Client: The target is a 4Fe-4S binding protein from Clostridia, possibly just one domain of it.

Target sequence: MAFLIDSDKCIGCGACAFVCLFDVPVPTDENKLKYIIDIKNCLGCGQCEDVCPNNAIFPAPGHKRIAKVFIDQDKCIGCSICARVCVTKAPQGKVREPFTIDQSKCIQCGLCAAKCKHEAIIVEYLD

Starting binder: SLYRIRRARRREIRRVKNYPKLSSGEKRLLIRAILAVFDMVERGFSRSITMTVARKKARRLASKSPDMGRMIDRMMRAVRRVQ

Predicted starting complex, target first:
Amino acid sequence: MAFLIDSDKCIGCGACAFVCLFDVPVPTDENKLKYIIDIKNCLGCGQCEDVCPNNAIFPAPGHKRIAKVFIDQDKCIGCSICARVCVTKAPQGKVREPFTIDQSKCIQCGLCAAKCKHEAIIVEYLD
Amino acid sequence: SLYRIRRARRREIRRVKNYPKLSSGEKRLLIRAILAVFDMVERGFSRSITMTVARKKARRLASKSPDMGRMIDRMMRAVRRVQ
């Protein structure tokens, strides 16, 4: 579940597309009159909603934003997959040692948790 | 003018790249914010709308560190000078 754009409120400013690190928001035409999010591609981090000046962006029903992502040091085996998939390089560590997440870099997208096969990554959600 | 807007954008990006107390990830987030705001300025969006976007991004980034808040505040001042 992801974010959506209300075309009636969208003013075509493009701020959402610039802040999205996954290039998900795209213009509906070459004149950039409106933007749209293909929900299949959205990871649900909410950076687009944070910047929208006309409040056109909203969470799809049932989507909760992530407040914090961190790694359980007892479960992490140090496979480094989280570091390789992260677009901001927030996971830090050495292979075969537990990784940690630099909270100053994390955008709370949840991709690392989705890729962790050892369930070592704990996700806390906003209300 | 377009020249003044583009010069200000280059200067703000350079300030972020050269700031020693920011990680590479923090710099990437700030540069994306700068690009978003200056693109709106270049496309002729009003100061009110542009500053709304800038303030909303500043709120998220400033919660991560005071240095990011300072850099966003400097960007916002630069935007005001060219609009």

Consultant: All structures and binding outcomes here are computational estimates, and none has been measured.

Client: The binder's L29, in helix 2, only grazes the target's L21, Q47 and I107. What would you expect L29F to do to binding?

Consultant: Probably strengthen it. F29 rests against the target's V19, L21 and V87, so the larger ring likely fills out a hydrophobic patch. This mutant becomes the running best.

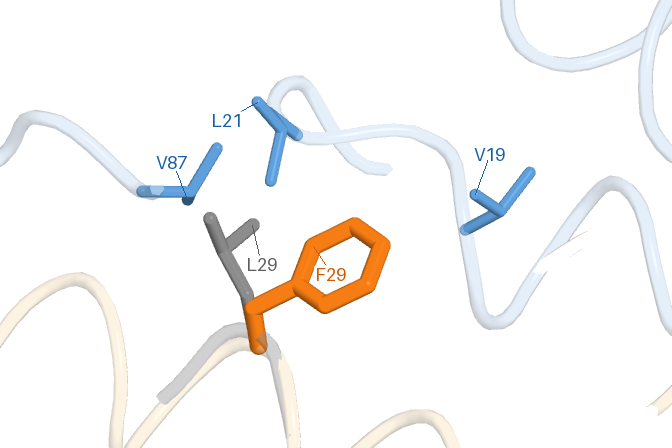
L29F near the target's V19, L21 and V87, with the old side chain gray, the new one orange and target residues blue. Dashes in these pictures mark polar contacts in a single prediction; the text follows the consensus of the predictions, so the two can differ.

Client: M68, in helix 4, brushes the target's V87. Does M68R cost us anything?

Consultant: Yes, a great deal of predicted binding, and the complex can't be modelled reliably. A positive charge may be unwelcome there, though so slight a contact explains little. M68 stays.

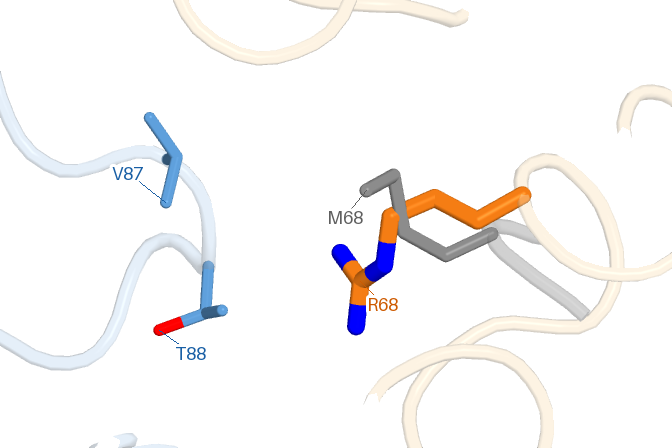
M68R beside the target's V87 and T88.

Client: R32, in helix 2, touches the target's F18, hydrogen-bonds to its C20 backbone and forms a salt bridge with its D23. If you tried R32W, what would you anticipate?

Consultant: A predicted decline. No dependable binding arrangement emerges, plausibly because tryptophan cannot supply arginine's charge or reach the same partners. We keep R32.

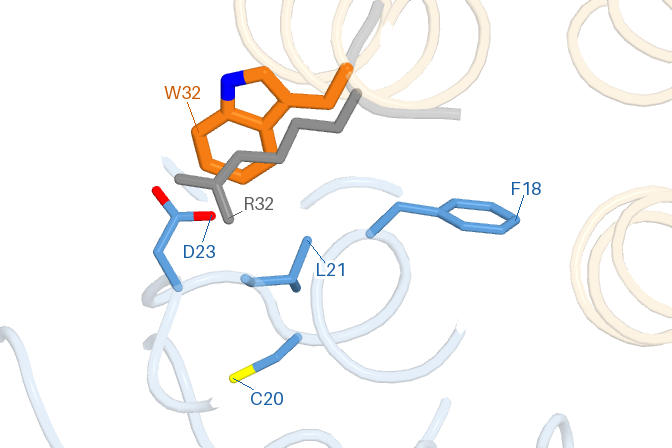
R32W with the target's F18, C20, L21 and D23.

Client: R43, also in helix 2, hydrogen-bonds to the target's backbone at G12 and K32. What should R43E do?

Consultant: Probably weaken binding severely, and the binder's placement becomes uncertain. Arginine can donate hydrogen bonds to backbone carbonyls, which glutamate would likely repel. R43 stays.

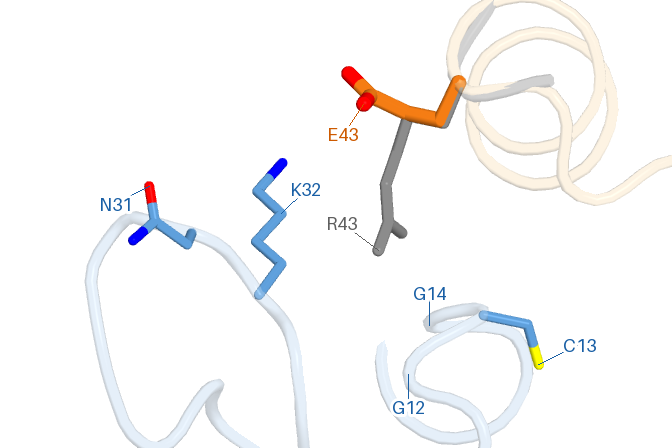
R43E near the target's G12, C13, G14, N31 and K32.

Client: F29 sits on that hydrophobic patch, while K56, in helix 3, lies against the target's D50 and V51 and hydrogen-bonds to its C52 backbone. Does F29L+K56Q cost us binding?

Consultant: Yes, the predicted loss is large, with no trustworthy model of the complex. This mutant is just the starting binder with K56Q, which suggests that lysine's reach and charge near the target's D50 matter. Neither mutation is kept.

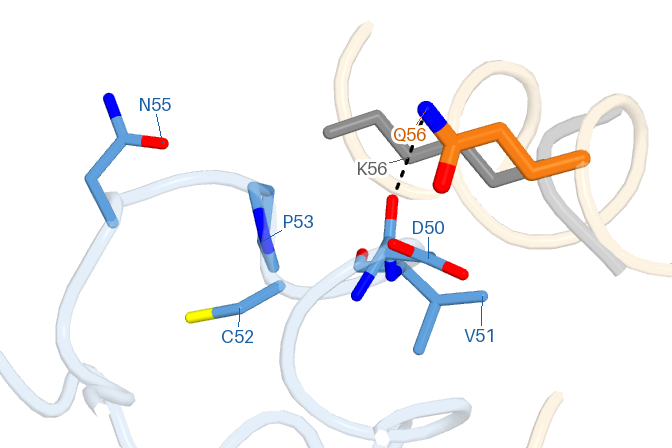
K56Q with the target's D50, V51, C52, P53 and N55.

Client: Take F29 on its patch again, along with I49, which touches the target's I11 and P53 from helix 3. What do you anticipate from F29Y+I49D?

Consultant: A large predicted improvement. Y29 meets the target's L21, V87 and I107 and hydrogen-bonds to its Q47, while D49 touches only its I11. Tyrosine may suit a greasy patch with a polar rim, but I can't divide the credit between the mutations. Both enter the running best.

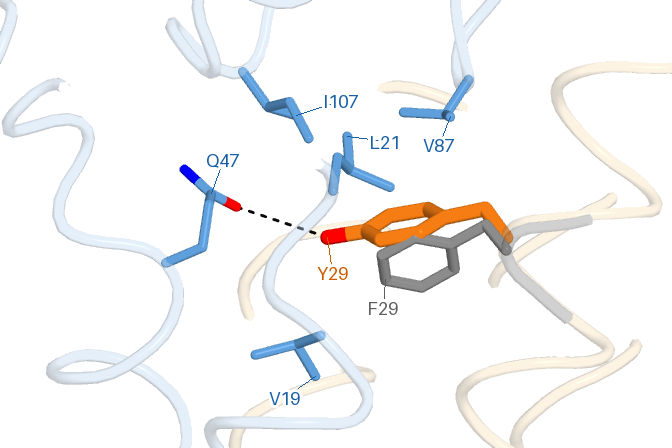
F29Y among the target's V19, L21, Q47, V87 and I107.

Client: S48, in helix 3, has no lasting contact with the target. What would S48R do, if anything?

Consultant: Probably strengthen binding. R48 has no lasting contact either, so the interface doesn't explain the gain. It joins the running best.

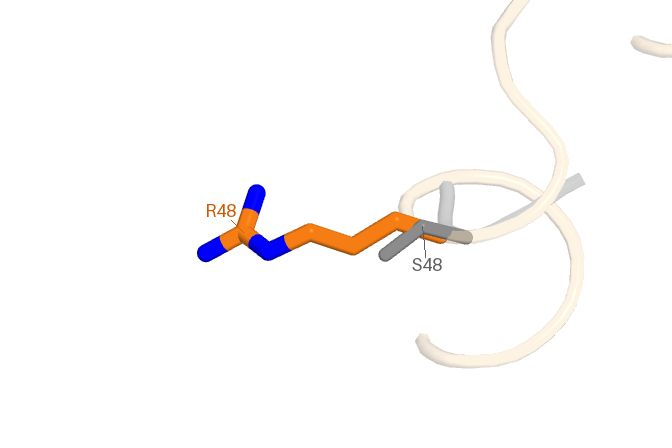
S48R, with no target residue close enough to draw.

Client: K64, in helix 3, lies along the target's K105, C106 and I107 and hydrogen-bonds to the C106 backbone. Is there a price for K64L?

Consultant: Yes, a steep one in predicted binding. L64 still touches the target's K105 and I107 but cannot make that hydrogen bond, which is likely important. The binder's K21 and E26 also lose hold of the target's K89. K64 stays.

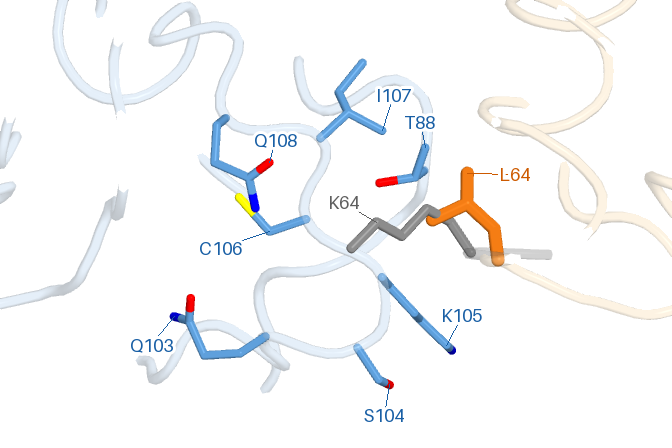
K64L beside the target's T88 and the stretch from Q103 to Q108.

Client: S23, in a binder loop, rests on the target's K89. What would you anticipate from S23N?

Consultant: A sharp predicted decline. N23 still touches K89, but the binder's Y29 loses the target's L21, and its R43 stops packing on the target's K32. The larger side chain might shift the binder, though the local contacts don't show why. We keep S23.

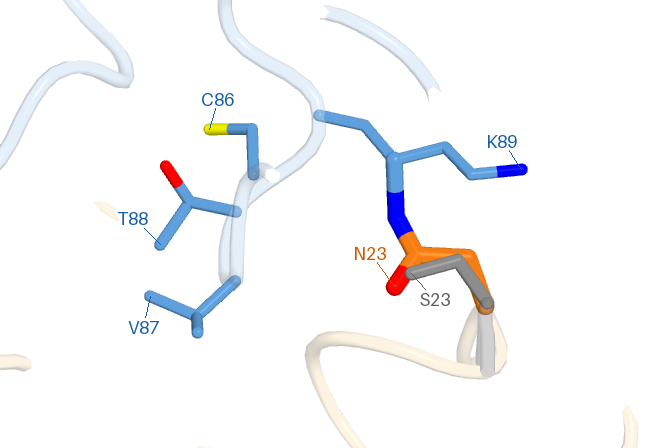
S23N near the target's C86, V87, T88 and K89.

Client: M40, in helix 2, packs against the target's C13. What do you expect M40Q to do?

Consultant: Probably weaken binding greatly. Q40 keeps that contact and even adds a hydrogen bond to the C13 backbone, but the binder's S23, E26 and Y29 each lose a contact. The spot seems to prefer methionine's nonpolar chain, so M40 stays.

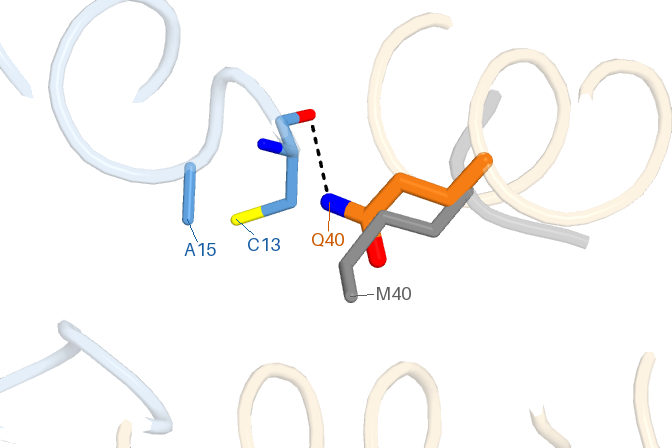
M40Q with the target's C13 and A15.

Client: K57, in helix 3, touches the target's V19 and V51. Does K57Q cost us anything?

Consultant: No, it gains predicted binding. Q57 keeps only the target's V51, while the binder's Y29 picks up V19 and gives up its hydrogen bond to Q47. The binder's R60 now bonds to the target's Q47, leaving both a salt bridge with D50 and an unfavorable approach to R65. A shorter, neutral side chain may let these neighbors settle better. This is the new running best.

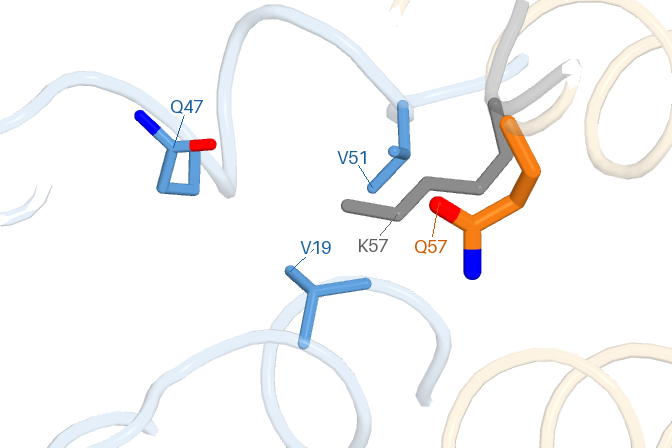
K57Q near the target's V19, Q47 and V51.

Client: Back to M68 and its faint contact with the target's V87. What would you anticipate from M68Y?

Consultant: Essentially no predicted change. Y68 leans on the target's T88, so bulk seems tolerable here, and arginine's trouble may have been its charge. The running best keeps M68.

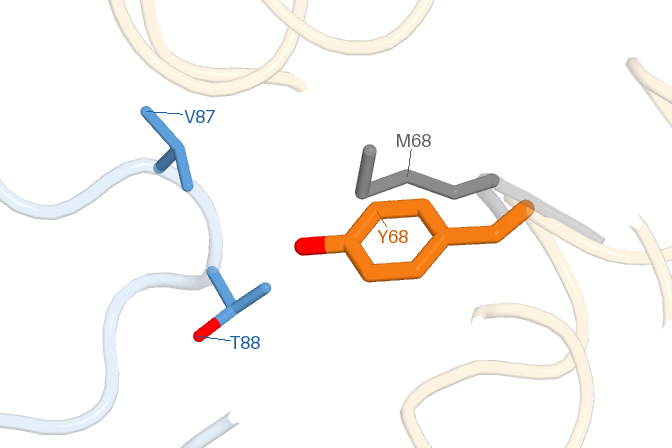
M68Y beside the target's V87 and T88.

Client: T52, in helix 3, sits against the target's P53. What would T52I do to binding?

Consultant: Probably nothing. I52 makes the same contact, suggesting that either branched side chain covers the proline adequately. T52 stays.

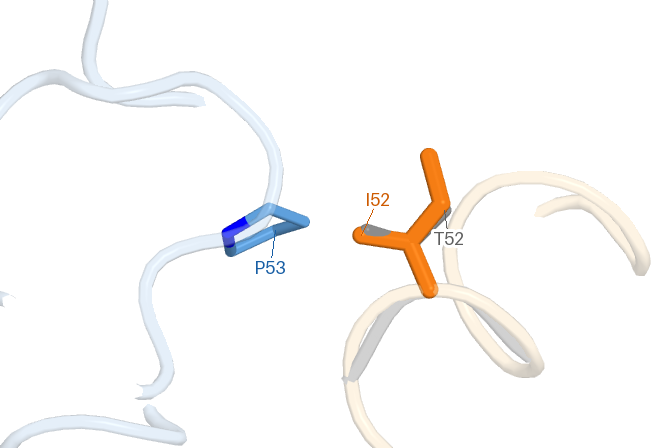
T52I next to the target's P53.

Client: M40 again, on the target's C13. Does M40I cost us binding?

Consultant: Yes, the prediction shows a loss, though milder than with glutamine. I40 still meets C13, but the binder's E26 and R32 lose their salt bridges, and its L35 leaves the target's F18. Hydrophobicity alone seems insufficient, and methionine's flexible, unbranched shape may matter too. M40 remains.

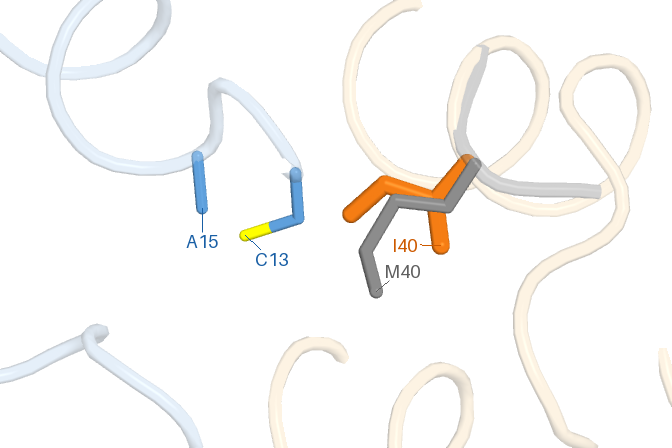
M40I with the target's C13 and A15.

Client: K21, in a binder loop, hydrogen-bonds through its own backbone to the target's K89. If you tried K21H, what would follow?

Consultant: About the same predicted binding. H21 only skims K89, so that hydrogen bond appears dispensable. We stay with K21.

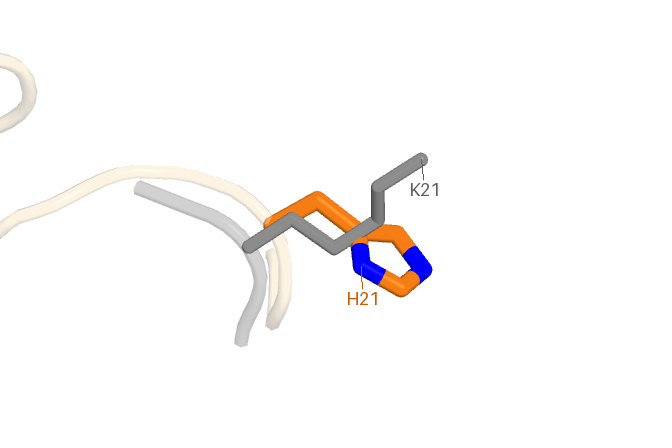
K21H, with no target residue near enough to show.

Client: S24, in helix 2, grazes the target's R84, and K64 holds the target's K105 to I107, including the C106 backbone bond. What should S24N+K64E do?

Consultant: Probably weaken binding. N24 has no stable contact, and E64 touches the target's S104 and K105 without bonding to C106. The binder's R60 also moves back toward the target's D50 and R65. Losing the C106 bond echoes K64L, but either mutation could be responsible. Neither is kept.

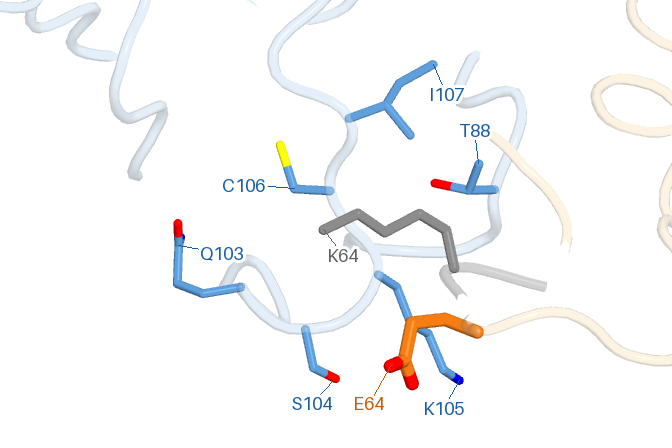
K64E beside the target's T88 and residues Q103 to I107.

Client: Which design comes out best overall?

Consultant: The one carrying L29Y+S48R+I49D+K57Q, predicted to bind far better than the start, with a confidently modelled interface.

Final binder: SLYRIRRARRREIRRVKNYPKLSSGEKRYLIRAILAVFDMVERGFSRRDTMTVARKQARRLASKSPDMGRMIDRMMRAVRRVQ

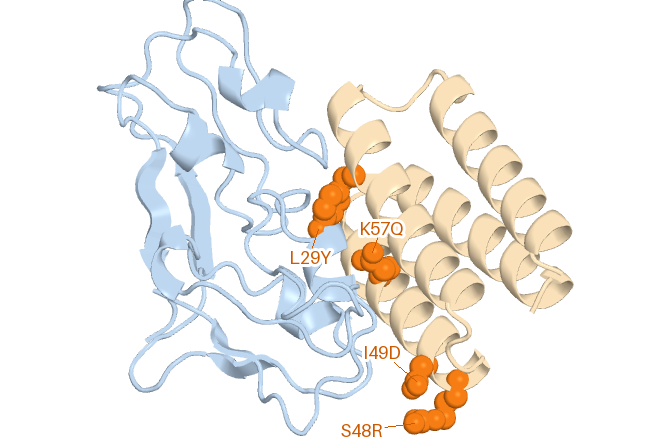
The whole final complex, with the target pale blue, the binder pale orange and side chains that differ from the start as orange spheres.

Client: So what does this target want from a binder?

Consultant: The predictions favor an interface carried by helices 2 and 3. Binder position 29 wants an aromatic ring against the target's V19, L21, V87 and I107, and position 40 wants methionine on its C13. Long, positive side chains that reach the target's backbone are favored at four places: R32 at C20, with a salt bridge to D23; R43 at G12 and K32; K56 at C52; and K64 at C106.

The models also prefer serine at binder position 23, glutamine at 57 and, for unclear reasons, arginine at 48. D49 is supported only together with Y29. The binder's L35, A36 and D39 cover the target's F18, F45 covers its I11 to C13, and V53 covers its A15 and P53, but none of these was varied.

Binder positions 21 and 52 tolerate the swaps tried, and 68 accepts tyrosine. The predictions argue against arginine at 68, asparagine at 23, glutamine or isoleucine at 40, and giving up any of those four positive anchors.